# Side-chain changes in a minibinder against the tail terminator

Target, the tail terminator: MSIVVPADVELFLTKYLRQTLLMNNLTVQVSNKEPGNLRLPLQRPLVVVRDDGGGQQSRLTFAHRVGVNVLAGSKRSDYDANRLARIVYGILTDDDIVEADASPIVAFYREGCVPPTPVLESLDVARRYMTVEYLTVGEF

Starting minibinder: SIRLYRMFKEFMKEIRKLLSKHKVKIVFKIQGGNRLFVLISSEDFDQVFKSVKDLLELIKNSKDFQLAKLEYEFINPKTLIATLVIEEK

Here is the predicted structure of the unmutated complex.
């Protein structure tokens, strides 16, 4: 039976970001789930990747809009959050991600890629939000 | 198997050489050790169609490989992408 299964984009992206950030000497928590109660101040910056889905484009390919939150520092001290968010966006929009080992990503929907911006946060932590959108191949 | 992976790597080189005369972007994925995906895209749709035609002829003449799937889609209003899945006979 040759069913086509959508790629696990959250799993790939969390692994890819963890590895790539470490290669750039950045020790960062990367997860596909944000903790319900953050322990502040954060010991390490946190990057949260969420696959917000998208349309199936063909029998073999899928669109994925991915939301990414970067949390670091505090409301008064947001330099680290801003810097890390810009780096994360660069990593996620770089063509190397297409060629990465085990990557399901084959193309970008550039109009769906939005660089990081500050967002409202009730807790005392700086938060940046970005969006990237990919075309992926399914598994079978 | 290591042998099939090497066969795919050589076939990928052959495909790049074959399609170099067309103005297309080519992405390869080897999945599960037994399938080769070839994704061919361009804003010039004729280049995609010509590339697919040439690749299908290469596959038809191959002793080792066969076409499992072929799909077309528009990734935006201006860009056509063809996805071919190739496997061992």
């Amino acid at each position: 039976m040759s069913i086509v299964v959508p790629a696990d984009v959250e799993l790939f992206l969390t692994k890819y970001l963890r590895q790539t950030l470490l290669m750039n000497n950045l020790t960062v928590q990367v997860s596909n789930k944000e903790p319900g109660n953050l322990r502040l101040p954060l010991q390490r910056p946190l990057v949260v990747v969420r696959d917000d889905g998208g349309g199936q484009q063909s029998r073999l390919t899928f669109a994925h809009r991915v939301g990414v939150n970067v949390l670091a520092g505090s409301k008064r001290s947001d330099y680290d959050a801003n810097r890390l968010a810009r780096i994360v966006y660069g990593i996620l929009t770089d063509d190397d991600i297409v060629e990465a080992d085990a990557s399901p990503i084959v193309a970008f929907y550039r109009e769906g890629c939005v660089p990081p911006t500050p967002v409202l946060e009730s807790l005392d932590v700086a938060r940046r939000y970005m969006t990237v959108e990919y075309l992926t191949v399914g598994e079978f | 198997s290591i042998r099939l992976y090497r066969m795919f790597k050589e076939f990928m080189k052959e495909i790049r050489k074959l399609l170099s005369k067309h103005k297309v972007k080519i992405v390869f994925k080897i999945q599960g050790g037994n399938r080769l995906f070839v994704l061919i895209s361009s804003e010039d749709f004729d280049q995609v169609f010509k590339s697919v035609k040439d690749l299908l002829e290469l596959i038809k003449n191959s002793k080792d490989f066969q076409l499992a799937k072929l799909e077309y889609e528009f990734i935006n209003p201006k860009t056509l992408i063809a996805t071919l899945v190739i496997e061992e006979k």

All structures and binding changes here come from computational predictions of each variant's interface, not from measurements.

## Design 1: I75L

Q: What does I75L, on the binder's third strand, do to the starting design?

A: The modelled interface improves. The start has no reliable placement, whereas Leu75 rests against target Ala107, Tyr109 and Leu135. Leucine's shape may fit this hydrophobic patch better. This design becomes the template, the base for further changes.

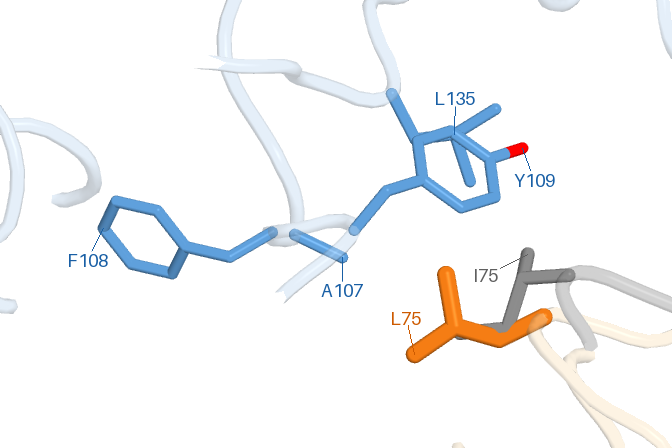
I75L near target Ala107, Tyr109 and Leu135, with the old side chain gray, the new one orange and target residues blue. The close-ups each come from a single predicted structure, whose polar contacts are dashed; the text follows the consensus of the predictions, so the two can differ.

## Design 2: R35Y and L39F

Q: How does the second strand take the aromatic changes R35Y and L39F?

A: Predicted affinity is higher, and both enter the template. Tyr35 trades arginine's hydrogen bond to target Ser2 for contact with Met1, still touching Phe140. Phe39 keeps leucine's contacts with target Val106 and Val137 and adds Thr61. Elsewhere, binder Lys25 gains a salt bridge to target Asp95, while binder Glu71 leaves target Arg59. Broader packing may help, but neither ring can be credited alone.

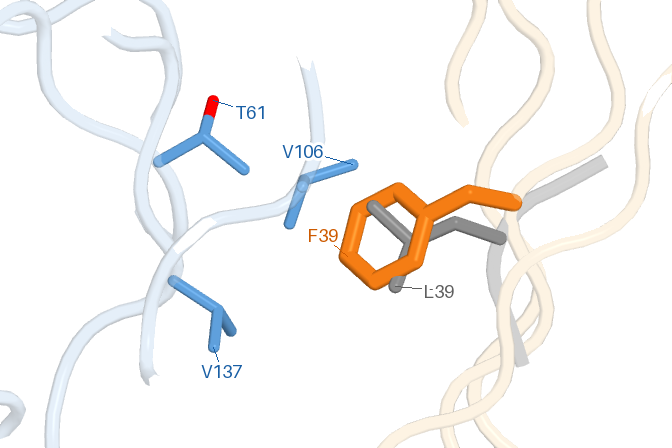
L39F beside target Thr61, Val106 and Val137.

## Design 3: G32N

Q: Does adding a loop side chain with G32N matter?

A: Predicted binding is about the same, so the template stays. Gly32 only grazes target Phe140; Asn32 hydrogen-bonds to its backbone, perhaps merely replacing a bond to water.

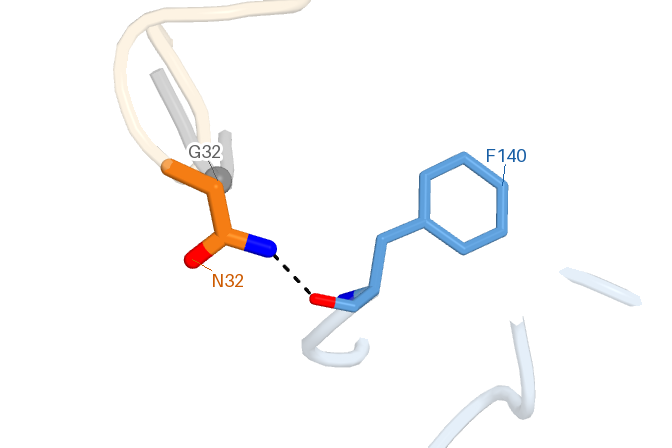
G32N beside target Phe140.

## Design 4: K29T and E73I

Q: What follows when K29T and E73I remove two charges?

A: The predicted effect is strongly negative, and neither is kept. In the template, Lys29 hydrogen-bonds to the target backbone at Val98, Ser103 and Ile105, and Glu73 to target Thr61. The variant cannot be placed reliably. Threonine is probably too short to replace lysine, though either change could be responsible.

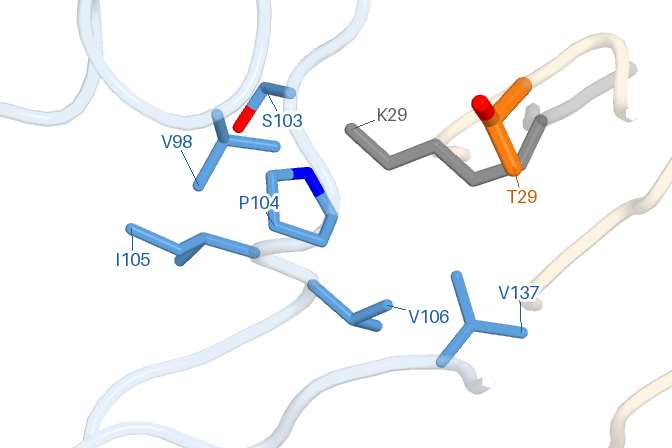
K29T near target Val98, Ser103 and Ile105.

## Design 5: F39I and N76Y

Q: How do F39I and N76Y fare together?

A: They are computed to be very unfavorable and are dropped. No dependable binding mode remains. Phe39 lay against target Thr61, Val106 and Val137, while Asn76 had no consistent partner, so the lost ring is the likelier cause, though unproven.

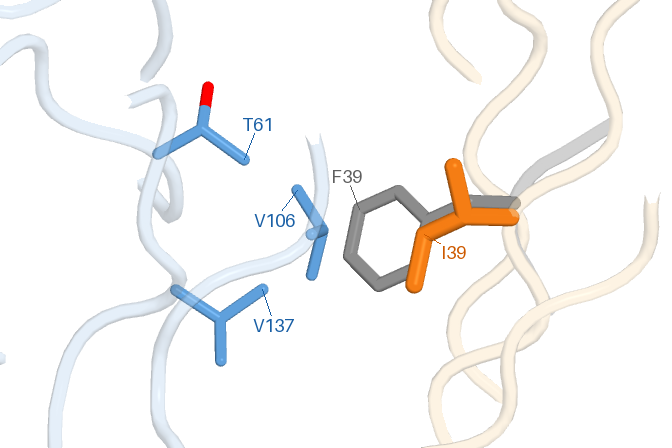
F39I near target Thr61, Val106 and Val137.

## Design 6: Q31M and E71P

Q: What comes of pairing Q31M with E71P?

A: The modelled interface deteriorates sharply, and the template stands. Gln31 had bonded to the backbone of target Gly138, and Glu71 to target Ser58; now the binder's position is uncertain. Proline lacks a backbone NH and may disrupt the third strand.

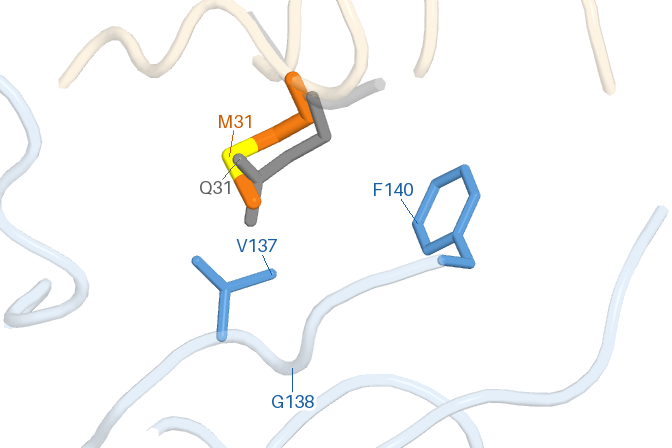
Q31M near target Val137, Gly138 and Phe140.

## Design 7: F37V

Q: What happens when F37V shrinks a second-strand side chain?

A: Predicted affinity is much higher, making this the template. Phe37 touched target Leu60, Val137 and Phe140; Val37 touches only Phe140. However, binder Gly32 gains a backbone hydrogen bond with target Phe140, and binder Lys69 meets target Arg59. The bulky ring may have kept neighboring residues from settling.

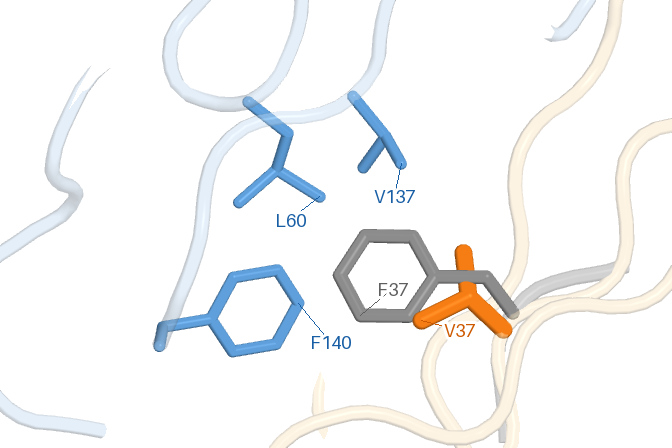
F37V with target Leu60, Val137 and Phe140.

## Design 8: K25Q and F39Y

Q: Where do K25Q and F39Y lead?

A: They are predicted to weaken binding greatly and are discarded. Gln25 loses the salt bridge to target Asp95, while Tyr39 retains target Thr61, Val106 and Val137. Burying a hydroxyl there could be costly, but the contacts do not establish this.

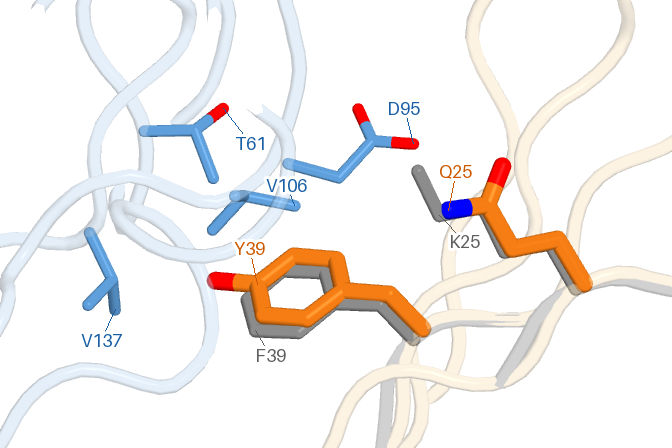
F39Y and K25Q with target Thr61, Asp95, Val106 and Val137.

## Design 9: K25Y

Q: What does K25Y do by itself?

A: The predicted effect is neutral, and the template keeps Lys25. Tyr25 gives up the bridge to target Asp95 and only brushes Val98 and Glu99. The bridge thus seems dispensable, casting suspicion on F39Y in the previous design.

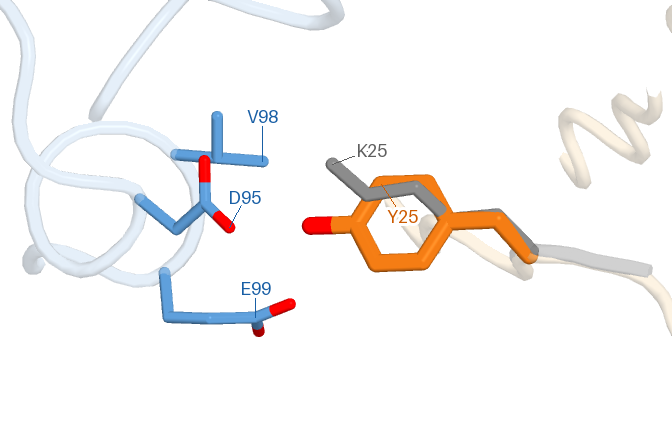
K25Y near target Asp95, Val98 and Glu99.

## Design 10: K25H and K29M

Q: What if K25H and K29M replace two first-strand lysines?

A: Predicted affinity is far lower, so both lysines stay. His25 loses target Asp95. Met29 lies against target Pro104, Ile105, Val106 and Val137 but cannot donate lysine's hydrogen bonds, and binder Gly32 loses its bond to target Phe140. Since position 25 tolerated tyrosine, K29M is the likelier cause.

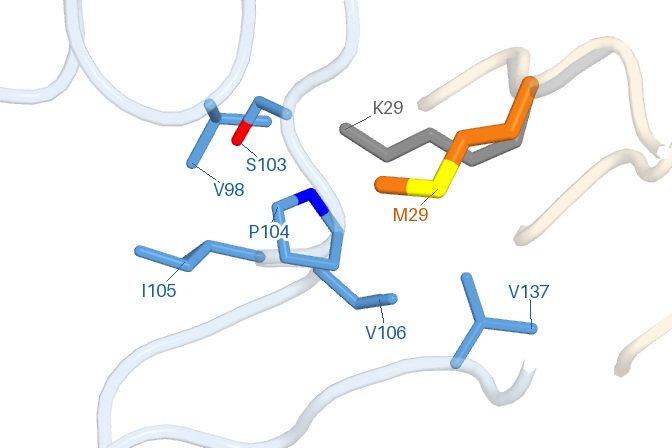
K29M among target Val98, Ser103, Pro104 and Ile105.

## Design 11: G32N and E73L

Q: How does G32N behave alongside E73L?

A: The predicted effect is positive, and both join the template. Asn32 bonds to the backbone of target Phe140, as glycine did. Leu73 exchanges a hydrogen bond to target Thr61 for glancing contact with Gln57, Thr61 and Leu135. Removing a partly buried charge may help, as G32N alone was neutral, though on an earlier template.

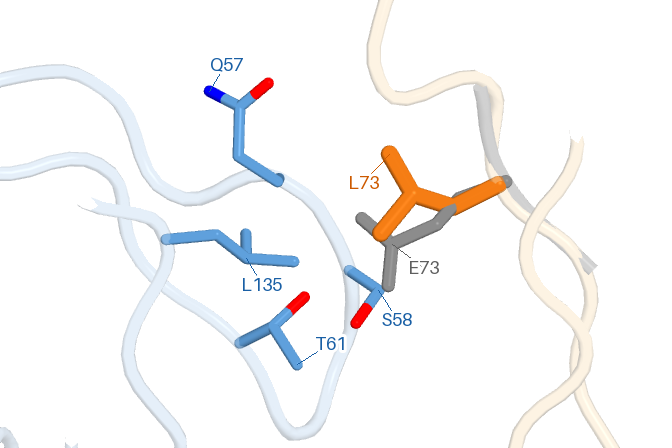
E73L near target Gln57, Thr61 and Leu135.

## Design 12: K29R and F39V

Q: What results from K29R with F39V?

A: The pair is computed to be highly unfavorable and is set aside. Arg29 preserves lysine's bonds to the target backbone. Val39 holds target Val106 but loses Val137, and binder Leu75 loses target Ala107, suggesting that thinner packing is the problem.

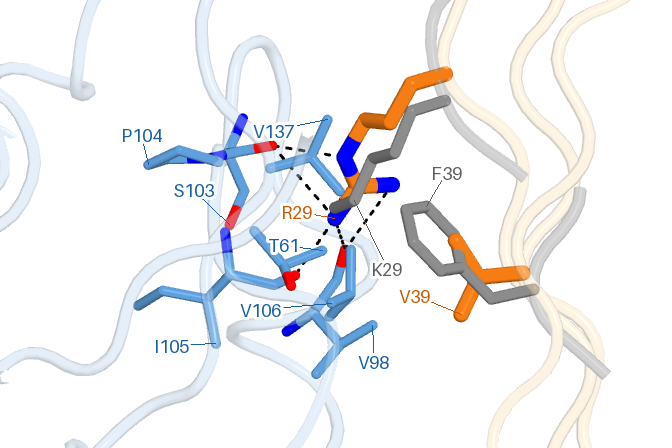
K29R and F39V with target Val98, Ser103, Ile105, Val106 and Val137.

## Design 13: Q31I

Q: How does the nonpolar change Q31I play out?

A: Predicted affinity holds level, leaving the template unchanged. Ile31 forfeits the backbone bond to target Gly138 but leans on Glu139 and Phe140, which may compensate.

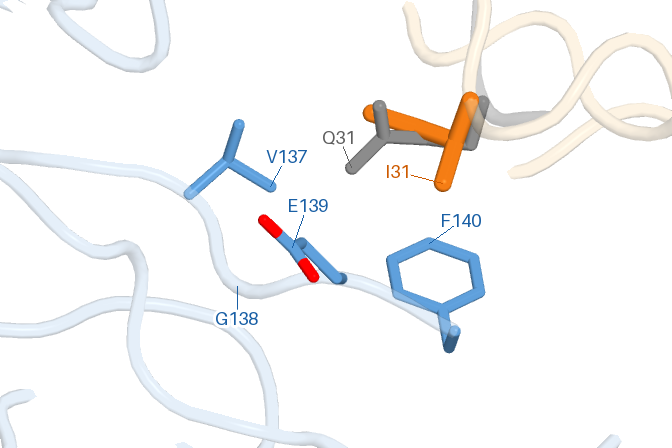
Q31I beside target Gly138, Glu139 and Phe140.

## Design 14: Q31T

Q: And the small, polar Q31T?

A: The modelled interface is about as good, and Gln31 stays. Thr31 bonds to the target backbone at Phe140 instead of Gly138. Binder Gly33 also gains a bond to target Phe140 as binder Asn32 loses its own, so these bonds appear interchangeable.

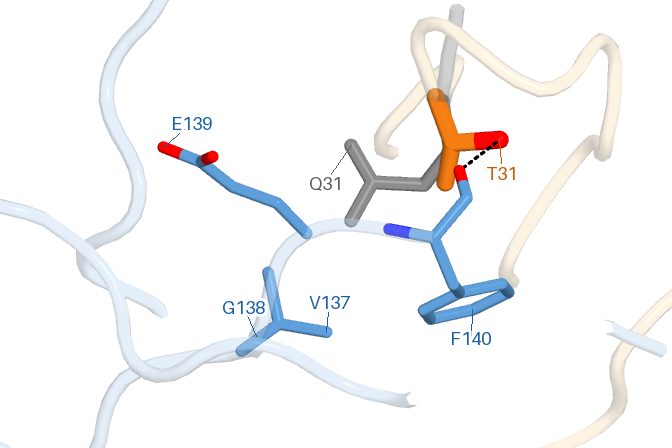
Q31T beside target Gly138 and Phe140.

## Design 15: K29R and F39D

Q: What happens when K29R accompanies F39D?

A: Binding is predicted to weaken drastically, and neither is adopted. The binder has no trustworthy placement. Aspartate puts a charge where Phe39 covered target Val106 and Val137, probably a poor match for those nonpolar side chains.

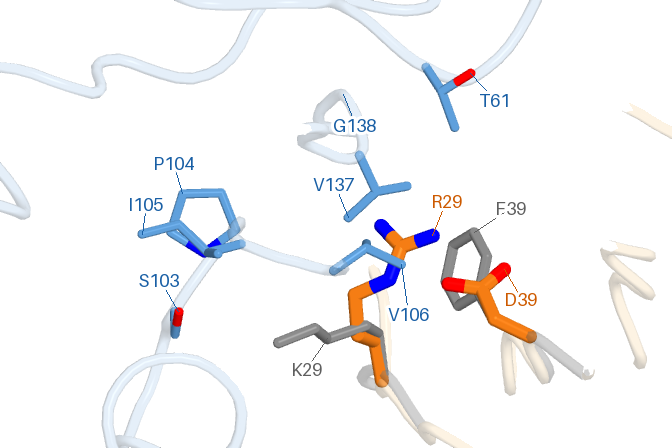
K29R and F39D laid onto the template's pose, near target Ser103, Ile105, Val106 and Val137.

## Design 16: V38T and K69A

Q: What is the effect of V38T with K69A?

A: The modelled interface deteriorates greatly, so the template remains. Lys69 lay against target Arg59 and Leu60 despite the like charge; Ala69 only skims Met1 and Leu60. Thr38 grazes target Val106, where valine had no lasting contact. Binder Tyr35 and Val37 both lose target Phe140, and new contacts elsewhere apparently fail to compensate.

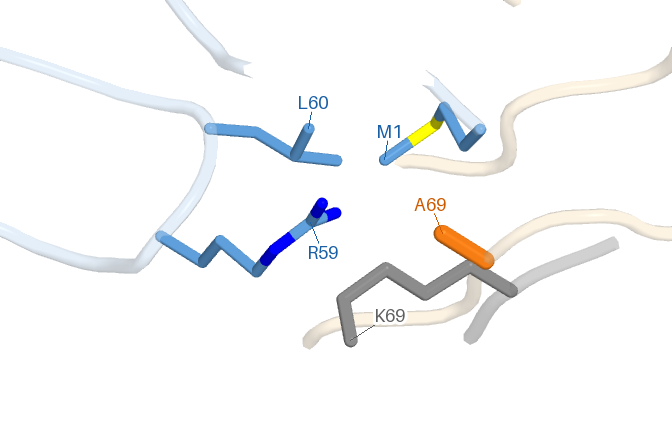
K69A near target Met1, Arg59 and Leu60.

## Design 17: Q31K and N32G

Q: Do Q31K and the reversal N32G alter the picture?

A: Computed binding is essentially unchanged, and neither is carried forward. Lys31 keeps the backbone bond to target Gly138, and Gly32 bonds to target Phe140 through its own backbone, so asparagine seems optional.

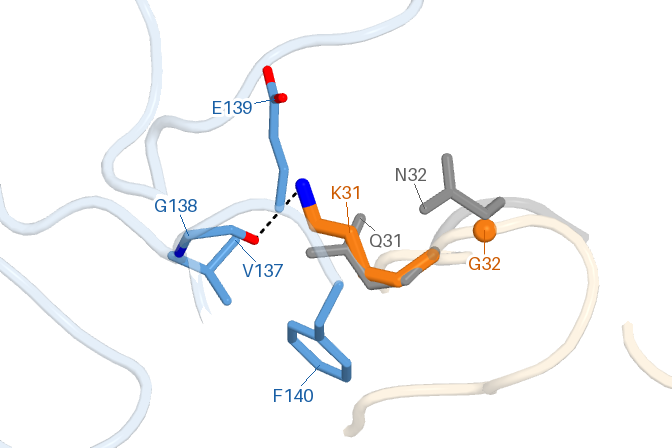
Q31K and N32G with target Val137, Gly138 and Phe140.

## Design 18: F39A and L75D

Q: How does the interface respond to F39A and L75D?

A: The predicted effect is severely negative; both are rejected. Ala39 keeps target Val106 but loses Val137. Asp75 scarcely reaches target Tyr109, where leucine also covered Ala107 and Leu135. Both losses of hydrophobic contact plausibly contribute.

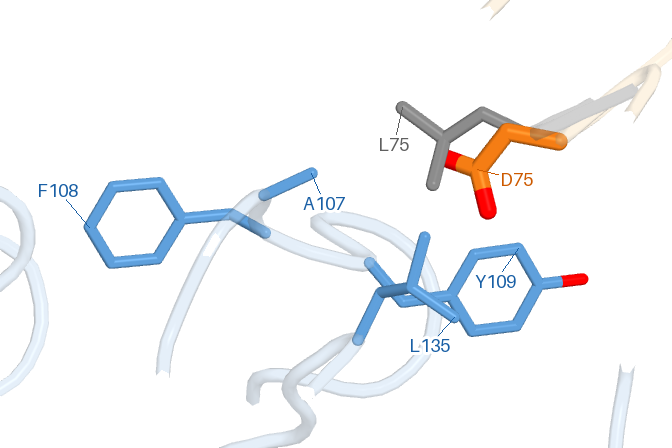
L75D near target Ala107, Tyr109 and Leu135.

## Design 19: K25R and E71R

Q: What do the arginines of K25R and E71R bring?

A: Predicted affinity is lower, and the template is retained. Arg25 bonds to the backbone of target Val106 instead of pairing with Asp95. Arg71 touches target Met1 in place of Ser58 and Leu60. The whole binder shifts, and its Lys69 leaves target Arg59 and Leu60, so the cause is hard to assign.

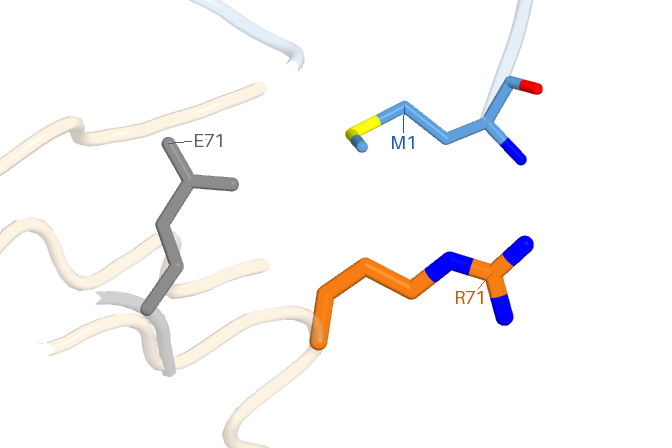
E71R near target Met1, with the old binder laid onto the new pose.

## What this target wants

The best is design 11, which carries G32N, R35Y, F37V, L39F, E73L and I75L. Its interface is confidently modelled, with predicted binding far stronger than the start's.

Final sequence: SIRLYRMFKEFMKEIRKLLSKHKVKIVFKIQNGNYLVVFISSEDFDQVFKSVKDLLELIKNSKDFQLAKLEYLFLNPKTLIATLVIEEK

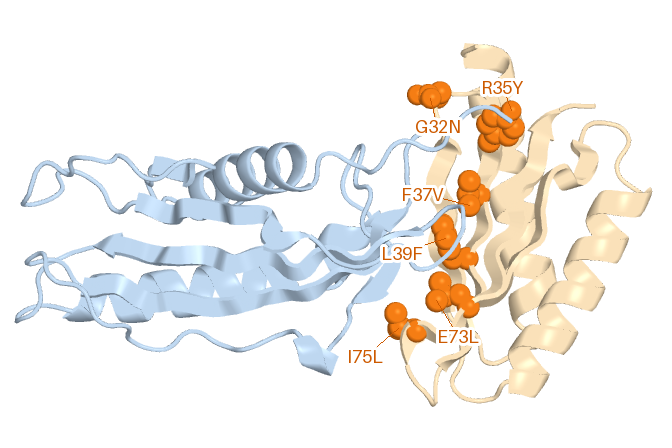
The final complex, with the target pale blue, the binder pale orange and side chains that differ from the start as orange spheres.

The predictions favor hydrophobic cover for the target's strands: binder Phe39 on target Val106 and Val137, and binder Leu75 on target Ala107, Tyr109 and Leu135. They also favor a long hydrogen-bond donor, binder Lys29, reaching the target backbone at Val98, Ser103 and Ile105. Around target Phe140, they prefer valine to phenylalanine at binder position 37. The binder's Tyr35, Lys69, Glu71 and Leu73 belong to the favored arrangement too, although the evidence for these, as for positions 29 and 39, comes from paired changes.

Binder positions 25, 31 and 32 appear more forgiving. The predictions argue against smaller or more polar residues at binder position 39, aspartate at 75, loss of the long donor at 29, and probably proline at 71. An extra hydrogen bond or a larger side chain does not by itself raise predicted affinity.